# Side-chain chemistry at an antibody interface with a YCII-related domain

The site on this YCII-related domain-containing protein from Bacteroidota poses a mixed chemical problem. A binder must cover hydrophobic side chains while satisfying nearby backbone groups and accommodating charges of both signs. The binder here is an antibody Fv. All structures and effects on binding come from computation, and none has been measured experimentally.

Target sequence: MKRLKLIWDFHGPDAQKTAEHHEIHLKQFIEREKLPLNVTGAEQISDVHSTAFLVVYEDGMIAVRDALKPHRGEWYEG

Starting design: VH: EVQLVESGGGLVQPGGSLRLSCAASGYTFSYYAMNWVRQAPGKGLEWMGWIQAKPPRSIYADSVKGRFTFSLDTSKSTAYLQMNSLRAEDTAVYYCARLDYKERTFYWGQGTLVTVSS VL: DIQMTQSPSSLSASVGDRVTITCKASQNIIFNLAWYQQKPGKAPKALIYSADYLQSGVPYRFSGSGSGTDFTLTISSLQPEDFATYYCQQSGSELWTFGQGTKVEIK

Predicted starting complex, target first:
């Protein structure tokens, strides 16, 4: 089953802190909805750009996307 | 409020060069990539690529790679498009554009026309 | 490069009609698709992000759907101000591409 990284982009001087707070919400969502994968992260791209992400199986992607409204998706190979 | 103003368009001979400017205001210029998009008369939109300051990076569409160069002057909040070896098929309105993910809004300039003709 | 093919290339419809425009990607782009409206002599205006997220200020009669390779823009009840050309745009790779456009004419 292919896996997808659902991604939120944050910009500005507080981007990393915002991404870290968002990841906490993603972990809470996984636990509450009992999702099959528990893979999240907050990643600093630059001093003014960070991302938060949640990994899903492809067949569960639409339901999670509709609930959480990520900005974009990427294939996950991790 | 975000504003993007293109300038530098005009008539140029095939094989010539031209530099376009995109003056930005109303936001922190270095936080966001600047996109370039062109539209030939009566034709659709063609994405040309983008440039960002942090980290420094550019991506070019194949149609313009090698002939066109993006650059930034962050002290002037201005993006530049250097066009070399111009061809008739480069005739188009050229737009700069920026996506703001926080507001979920694309901000476009008004466009500047480049005509490449003998 | 990922090619985006819109259908139809043009259409005519009456005020009040339901209008559907499709966009097909040559590769799976997940949901990385936007829709734009462009009126003559003006810059494009964003309508839809991420396949189905309505841009703030865009009327609710506009909606998007789809994922993978097949995407749809729907106007539920066409209004006179919706006369325009519509473009899809993929961001599933680093090299973004637009569809060729669909011109909507009001009959």

Numbering is sequential along each chain, and residues without a heavy-chain or light-chain label belong to the target. In the starting model, the heavy chain covers the region around His11 and Val48, while the light chain spans the strand from His71 to Trp75 and the helix bearing Met61 and Arg65. Each variant is made from and compared with the reference, the best design so far.

## The third CDR loops and heavy-chain CDR-H1

Heavy-chain R104Q scores above the starting design and becomes the reference. The arginine only grazes His71, whereas glutamine rests against Arg72. Heavy-chain Lys102 also gains contact with His71, and Asp66 gains a hydrogen bond to light-chain Tyr53 while losing its close approach to the like-charged light-chain Asp52. A neutral side chain may suit the positive Arg72 better, although the changes elsewhere could also contribute.

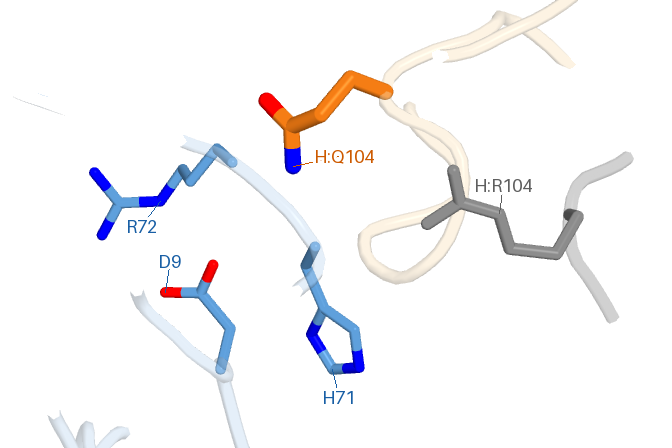
Heavy-chain R104Q near Asp9, His71 and Arg72, with the old binder laid onto the new pose, the old side chain gray, the new one orange and target residues blue. Dashes in these pictures mark polar contacts in a single prediction; a bond that most other predictions lack is treated as absent in the text.

Heavy-chain Y31S is predicted to be strongly deleterious. The tyrosine lies across the loop residues Gly12, Pro13 and Val48, of which serine reaches only Val48. The lost coverage probably outweighs a new hydrogen bond between light-chain Tyr53 and the Arg65 backbone.

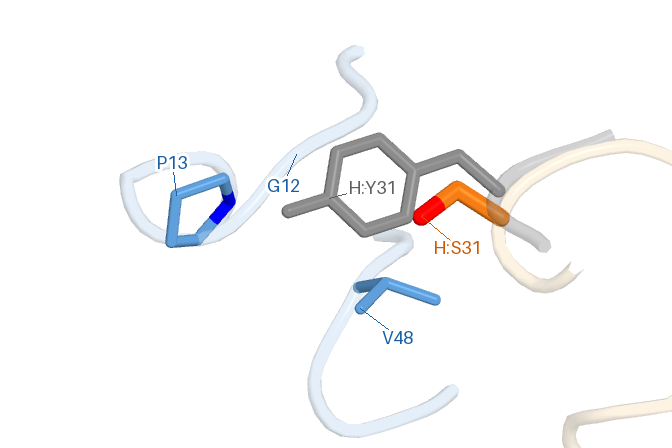
Heavy-chain Y31S with target Gly12, Pro13 and Val48.

Light-chain G92A is predicted to be beneficial and is carried forward. Neither residue makes a persistent contact with the target, so contacts do not explain the gain. Alanine permits fewer backbone conformations than glycine and might steady CDR-L3.

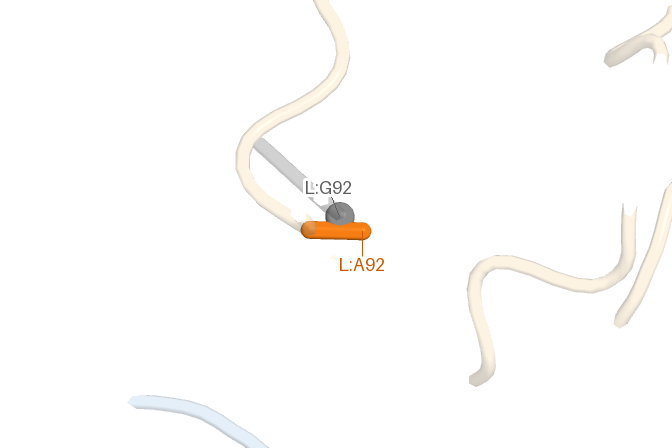
Light-chain G92A, with no target residue close enough to be drawn.

## CDR-L1 and CDR-L2 along the strand and helix

The variant combining heavy-chain Y32R with light-chain I30V+F31I scores far below the reference. Before the edits, heavy-chain Tyr32 contacts His11, light-chain Ile30 covers Leu4 and Gly73 to Trp75, and light-chain Phe31 sits among Leu6, Met61, Arg65, Arg72 and Gly73. The variant cannot be placed reliably on the target, so its contacts are unknown. Reduced hydrophobic bulk and the added charge are both plausible causes, and no single edit can be blamed.

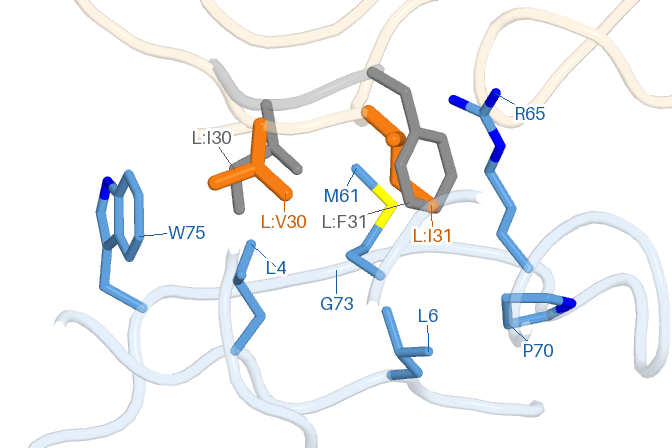
Light-chain I30V+F31I with target Leu4, Leu6, Met61, Arg65, Pro70, Gly73 and Trp75.

Light-chain Y53L scores below the reference. Tyrosine forms hydrogen bonds with Arg65 and Asp66 and lies against Arg65 and Lys69, while leucine keeps no lasting contact. A shorter side chain with no polar group appears poorly suited to this charged patch.

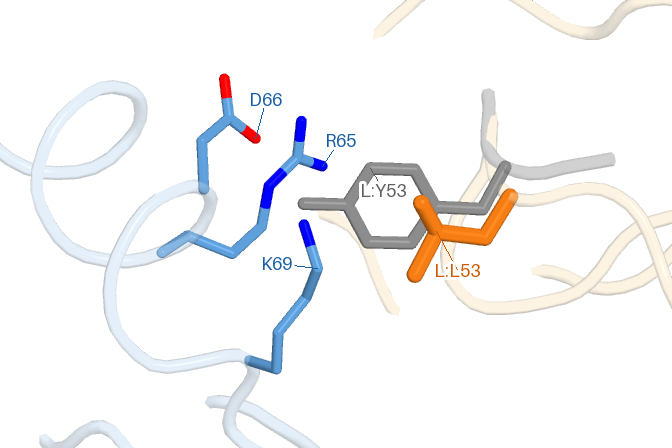
Light-chain Y53L with target Arg65, Asp66 and Lys69.

A strongly deleterious effect is predicted for light-chain N32W. The asparagine forms a hydrogen bond with the Gly73 backbone, and with tryptophan the model finds no dependable binding arrangement. The large indole may not fit so close to the strand.

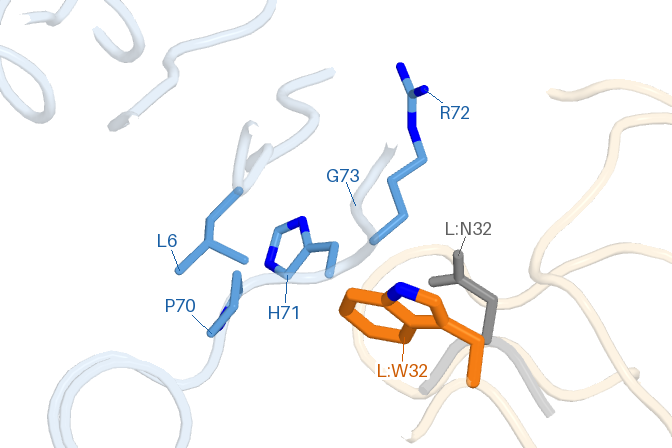
Light-chain N32W with target Leu6 and Pro70 to Gly73.

Light-chain N32L also scores far below the reference, again leaving the placement of the binder uncertain. Leucine is close to asparagine in size, but its side chain cannot form the bond to Gly73. This suggests that losing the polar amide matters, and that bulk alone does not account for the tryptophan result.

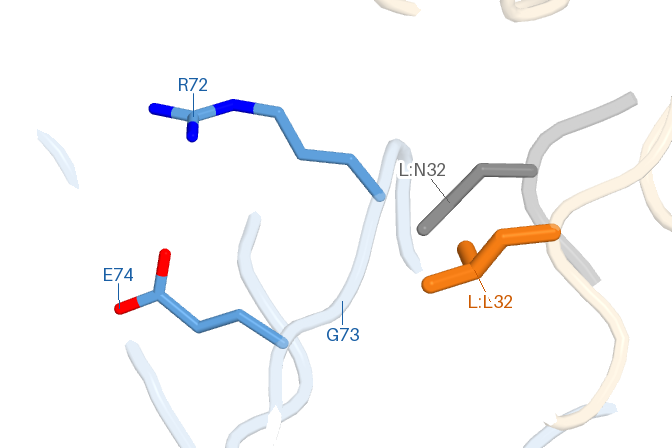
Light-chain N32L with target Arg72, Gly73 and Glu74.

## The heavy chain around His11 and Val48

Heavy-chain K54R+E103K together with light-chain W96Y scores above the reference, and all three edits are carried forward. Heavy-chain Arg54 keeps the lysine's contact with Val48 and adds a salt bridge to Asp47. The other two positions have no stable target contact before or after. The salt bridge is the most visible change, but this variant does not isolate its contribution.

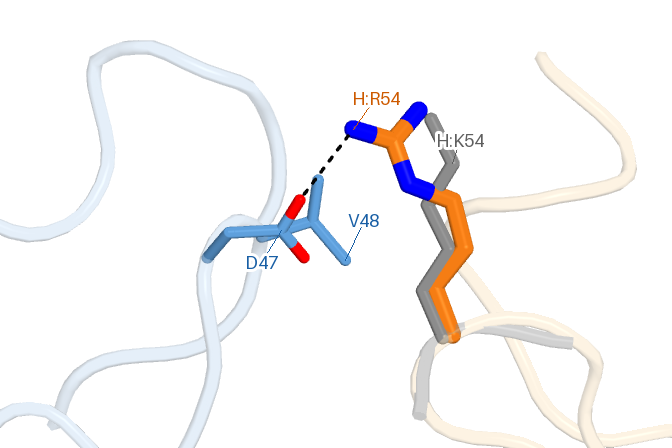
Heavy-chain K54R with target Asp47 and Val48.

Heavy-chain Y32F is predicted to be neutral and is not adopted. Both rings rest against His11, which suggests that the tyrosine hydroxyl adds little here.

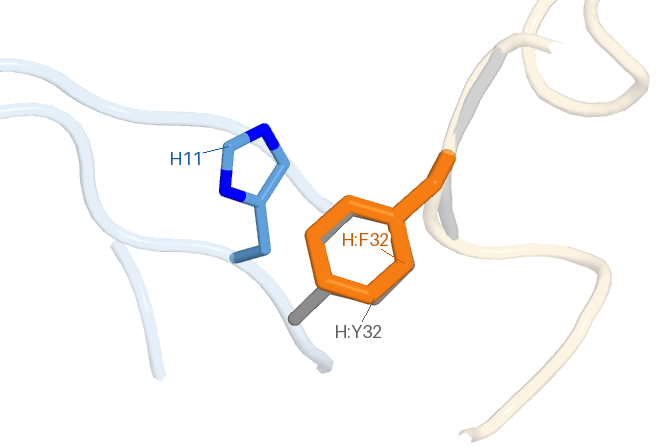
Heavy-chain Y32F with target His11.

With heavy-chain Y31G, the design scores below the reference. Packing against Gly12, Pro13 and Val48 gives way to glancing contact with His11 and Val48, although light-chain Ile30 gains contact with Met61. As with serine, the likely cost is the loss of a ring broad enough to span both target loops.

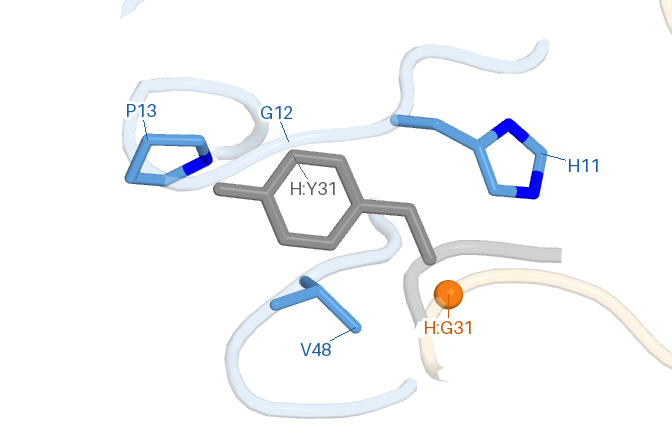
Heavy-chain Y31G with target His11, Gly12, Pro13 and Val48.

## Aromatic positions on both chains

The combination of heavy-chain Y101W and light-chain N32I+D52E is predicted to be deleterious. Heavy-chain Trp101 retains the contacts with Asp9 and His11 and adds His49 and Arg72, while light-chain Glu52 preserves the salt bridge to Arg65. Light-chain Ile32 touches Arg72 and Gly73 but lacks the backbone hydrogen bond. Nearby, light-chain Ile30 gains Met61, light-chain Phe31 loses Gly73, and light-chain Tyr53 no longer packs against Arg65. A cost from the missing hydrogen bond would fit the other replacements of that asparagine, though the edits are not separated here.

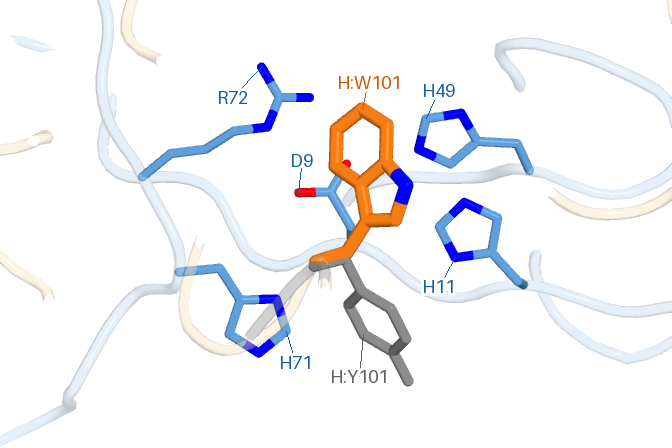
Heavy-chain Y101W with target Asp9, His11, His49, His71 and Arg72.

Light-chain F31L scores below the reference. Leucine keeps the helix contacts with Met61 and Arg65 but loses the strand residues Leu6, Arg72 and Gly73. Hydrophobicity alone seems insufficient, since the longer, flat phenyl ring reaches both helix and strands.

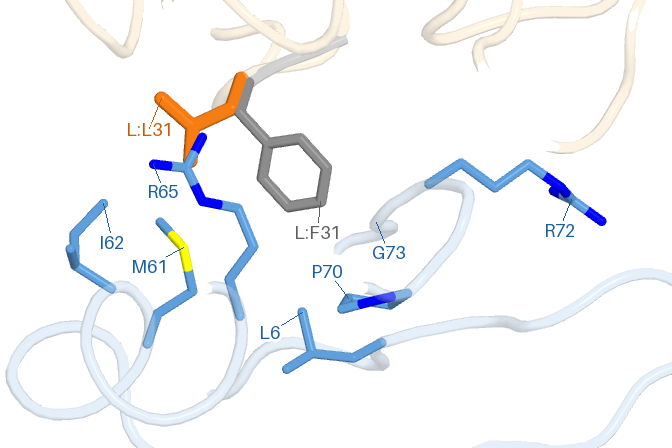
Light-chain F31L with target Leu6, Met61, Ile62, Arg65, Pro70, Arg72 and Gly73.

Heavy-chain Y31W scores about level with the reference, which stays unchanged. Tryptophan covers Gly12, Pro13 and Val48 as tyrosine does and also reaches His11. Taken with the serine and glycine variants, this suggests that an aromatic surface is useful here but that enlarging it adds little.

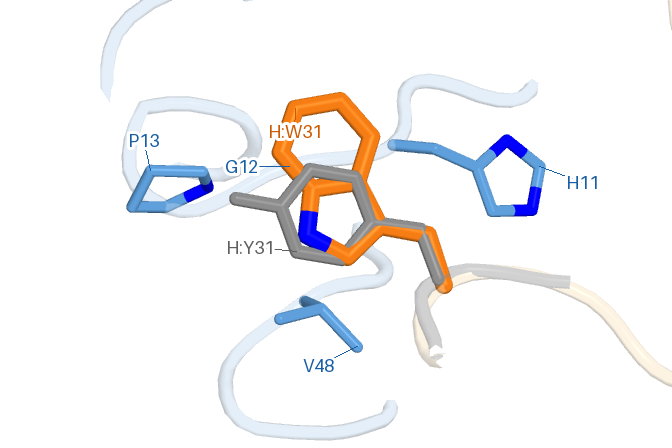
Heavy-chain Y31W with target His11, Gly12, Pro13 and Val48.

## Polar contacts of CDR-L2 and CDR-H2

The predicted effect of light-chain S50N is neutral, and serine is retained. Asparagine keeps the backbone-mediated hydrogen bond with Arg65 and adds a bond to the His71 backbone. Elsewhere, light-chain Asn28 gains a backbone hydrogen bond with Trp75, while light-chain Tyr53 loses its bond to Arg65. These changes may offset one another.

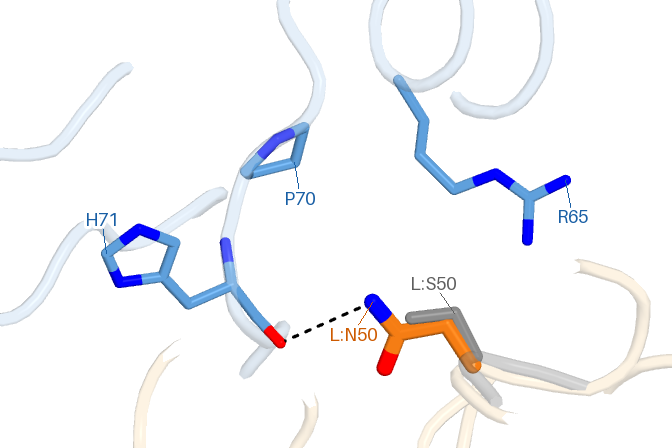
Light-chain S50N with target Arg65, Pro70 and His71.

Heavy-chain R54K, which restores the starting residue, scores about the same as the reference, so arginine stays. Lysine maintains contact with Val48 but gives up the salt bridge to Asp47. That bridge therefore appears to contribute little, and the contacts leave the earlier gain from heavy-chain K54R+E103K with light-chain W96Y unexplained.

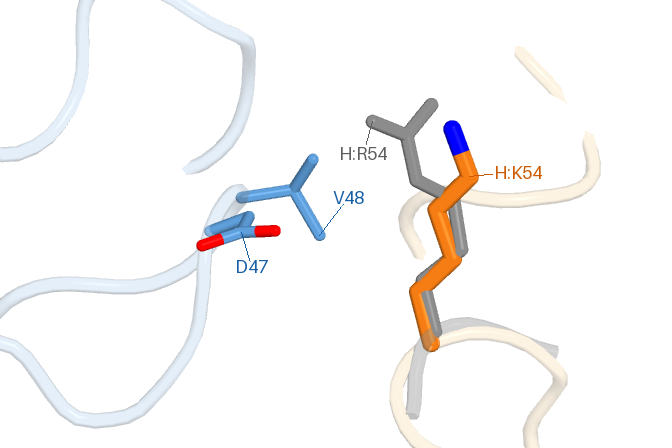
Heavy-chain R54K with target Asp47 and Val48.

Heavy-chain R54Y+Y101Q combined with light-chain S50P is predicted to be strongly deleterious. Heavy-chain Tyr54 loses the Asp47 bridge and only brushes Ser46 and Val48. Heavy-chain Gln101 still contacts Asp9 and His11, and light-chain Pro50 keeps the backbone bond with Arg65. The unedited light-chain Tyr53, however, loses its packing against Arg65 and its hydrogen bonds to Arg65 and Asp66. New hydrogen bonds involving backbone groups link heavy-chain Tyr31 to His11 and light-chain Tyr49 to His71. Proline may distort CDR-L2, but looser packing at Val48 or removal of the CDR-H3 ring could also be responsible.

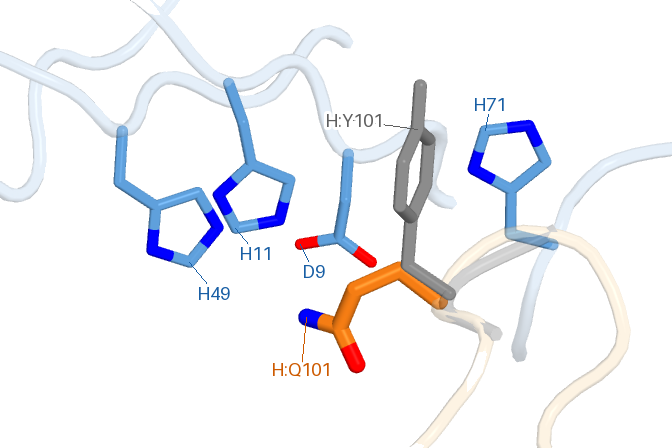
Heavy-chain Y101Q with target Asp9, His11, His49 and His71.

Light-chain Y53E is predicted to be neutral and is not carried forward. Glutamate exchanges the tyrosine's hydrogen bonds and packing for a salt bridge with Lys69. Light-chain Ile30 gains contact with Met61, and light-chain Asp52 comes close to the similarly charged Asp66. The contrast with leucine suggests that this position benefits from a polar interaction, which need not come from an aromatic residue.

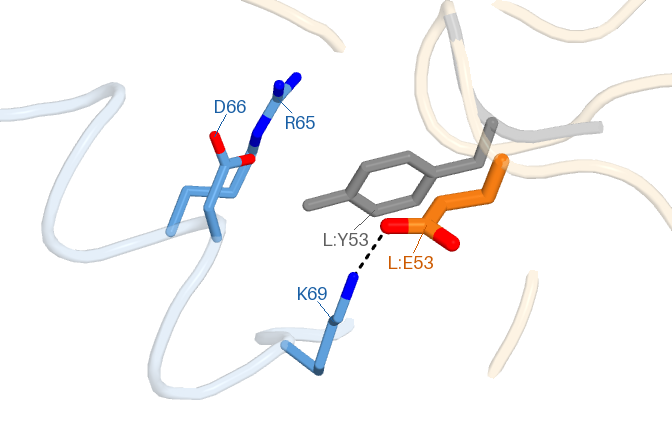
Light-chain Y53E with target Arg65, Asp66 and Lys69.

## The whole interface

The best design carries heavy-chain K54R+E103K+R104Q and light-chain G92A+W96Y. It scores far above the starting design, and its interface is predicted with confidence.

Final design: VH: EVQLVESGGGLVQPGGSLRLSCAASGYTFSYYAMNWVRQAPGKGLEWMGWIQARPPRSIYADSVKGRFTFSLDTSKSTAYLQMNSLRAEDTAVYYCARLDYKKQTFYWGQGTLVTVSS VL: DIQMTQSPSSLSASVGDRVTITCKASQNIIFNLAWYQQKPGKAPKALIYSADYLQSGVPYRFSGSGSGTDFTLTISSLQPEDFATYYCQQSASELYTFGQGTKVEIK

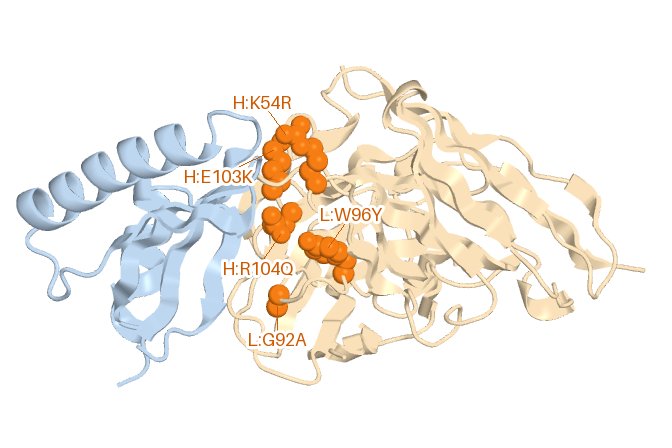
The final complex, with the target pale blue, the binder pale orange and side chains that differ from the start as orange spheres.

The predictions favor an interface built on two aromatic contacts and a backbone hydrogen bond. Light-chain position 31 prefers phenylalanine, which spans Leu6, Met61 and the strand at Gly73. Heavy-chain position 31 prefers a broad ring, tyrosine or tryptophan, over Gly12, Pro13 and Val48. Light-chain position 32 is best served by the small amide of asparagine, bonded to the Gly73 backbone.

Around these, the models favor glutamine over arginine at heavy-chain position 104 beside Arg72, tyrosine or glutamate at light-chain position 53 near Lys69, and alanine over glycine at light-chain position 92. They tolerate conservative changes at heavy-chain positions 32 and 54 and light-chain position 50. They argue against shrinking either of the two main aromatic residues or putting hydrophobic side chains in place of the polar contacts at light-chain positions 32 and 53. An extra contact or salt bridge does not by itself ensure better predicted binding.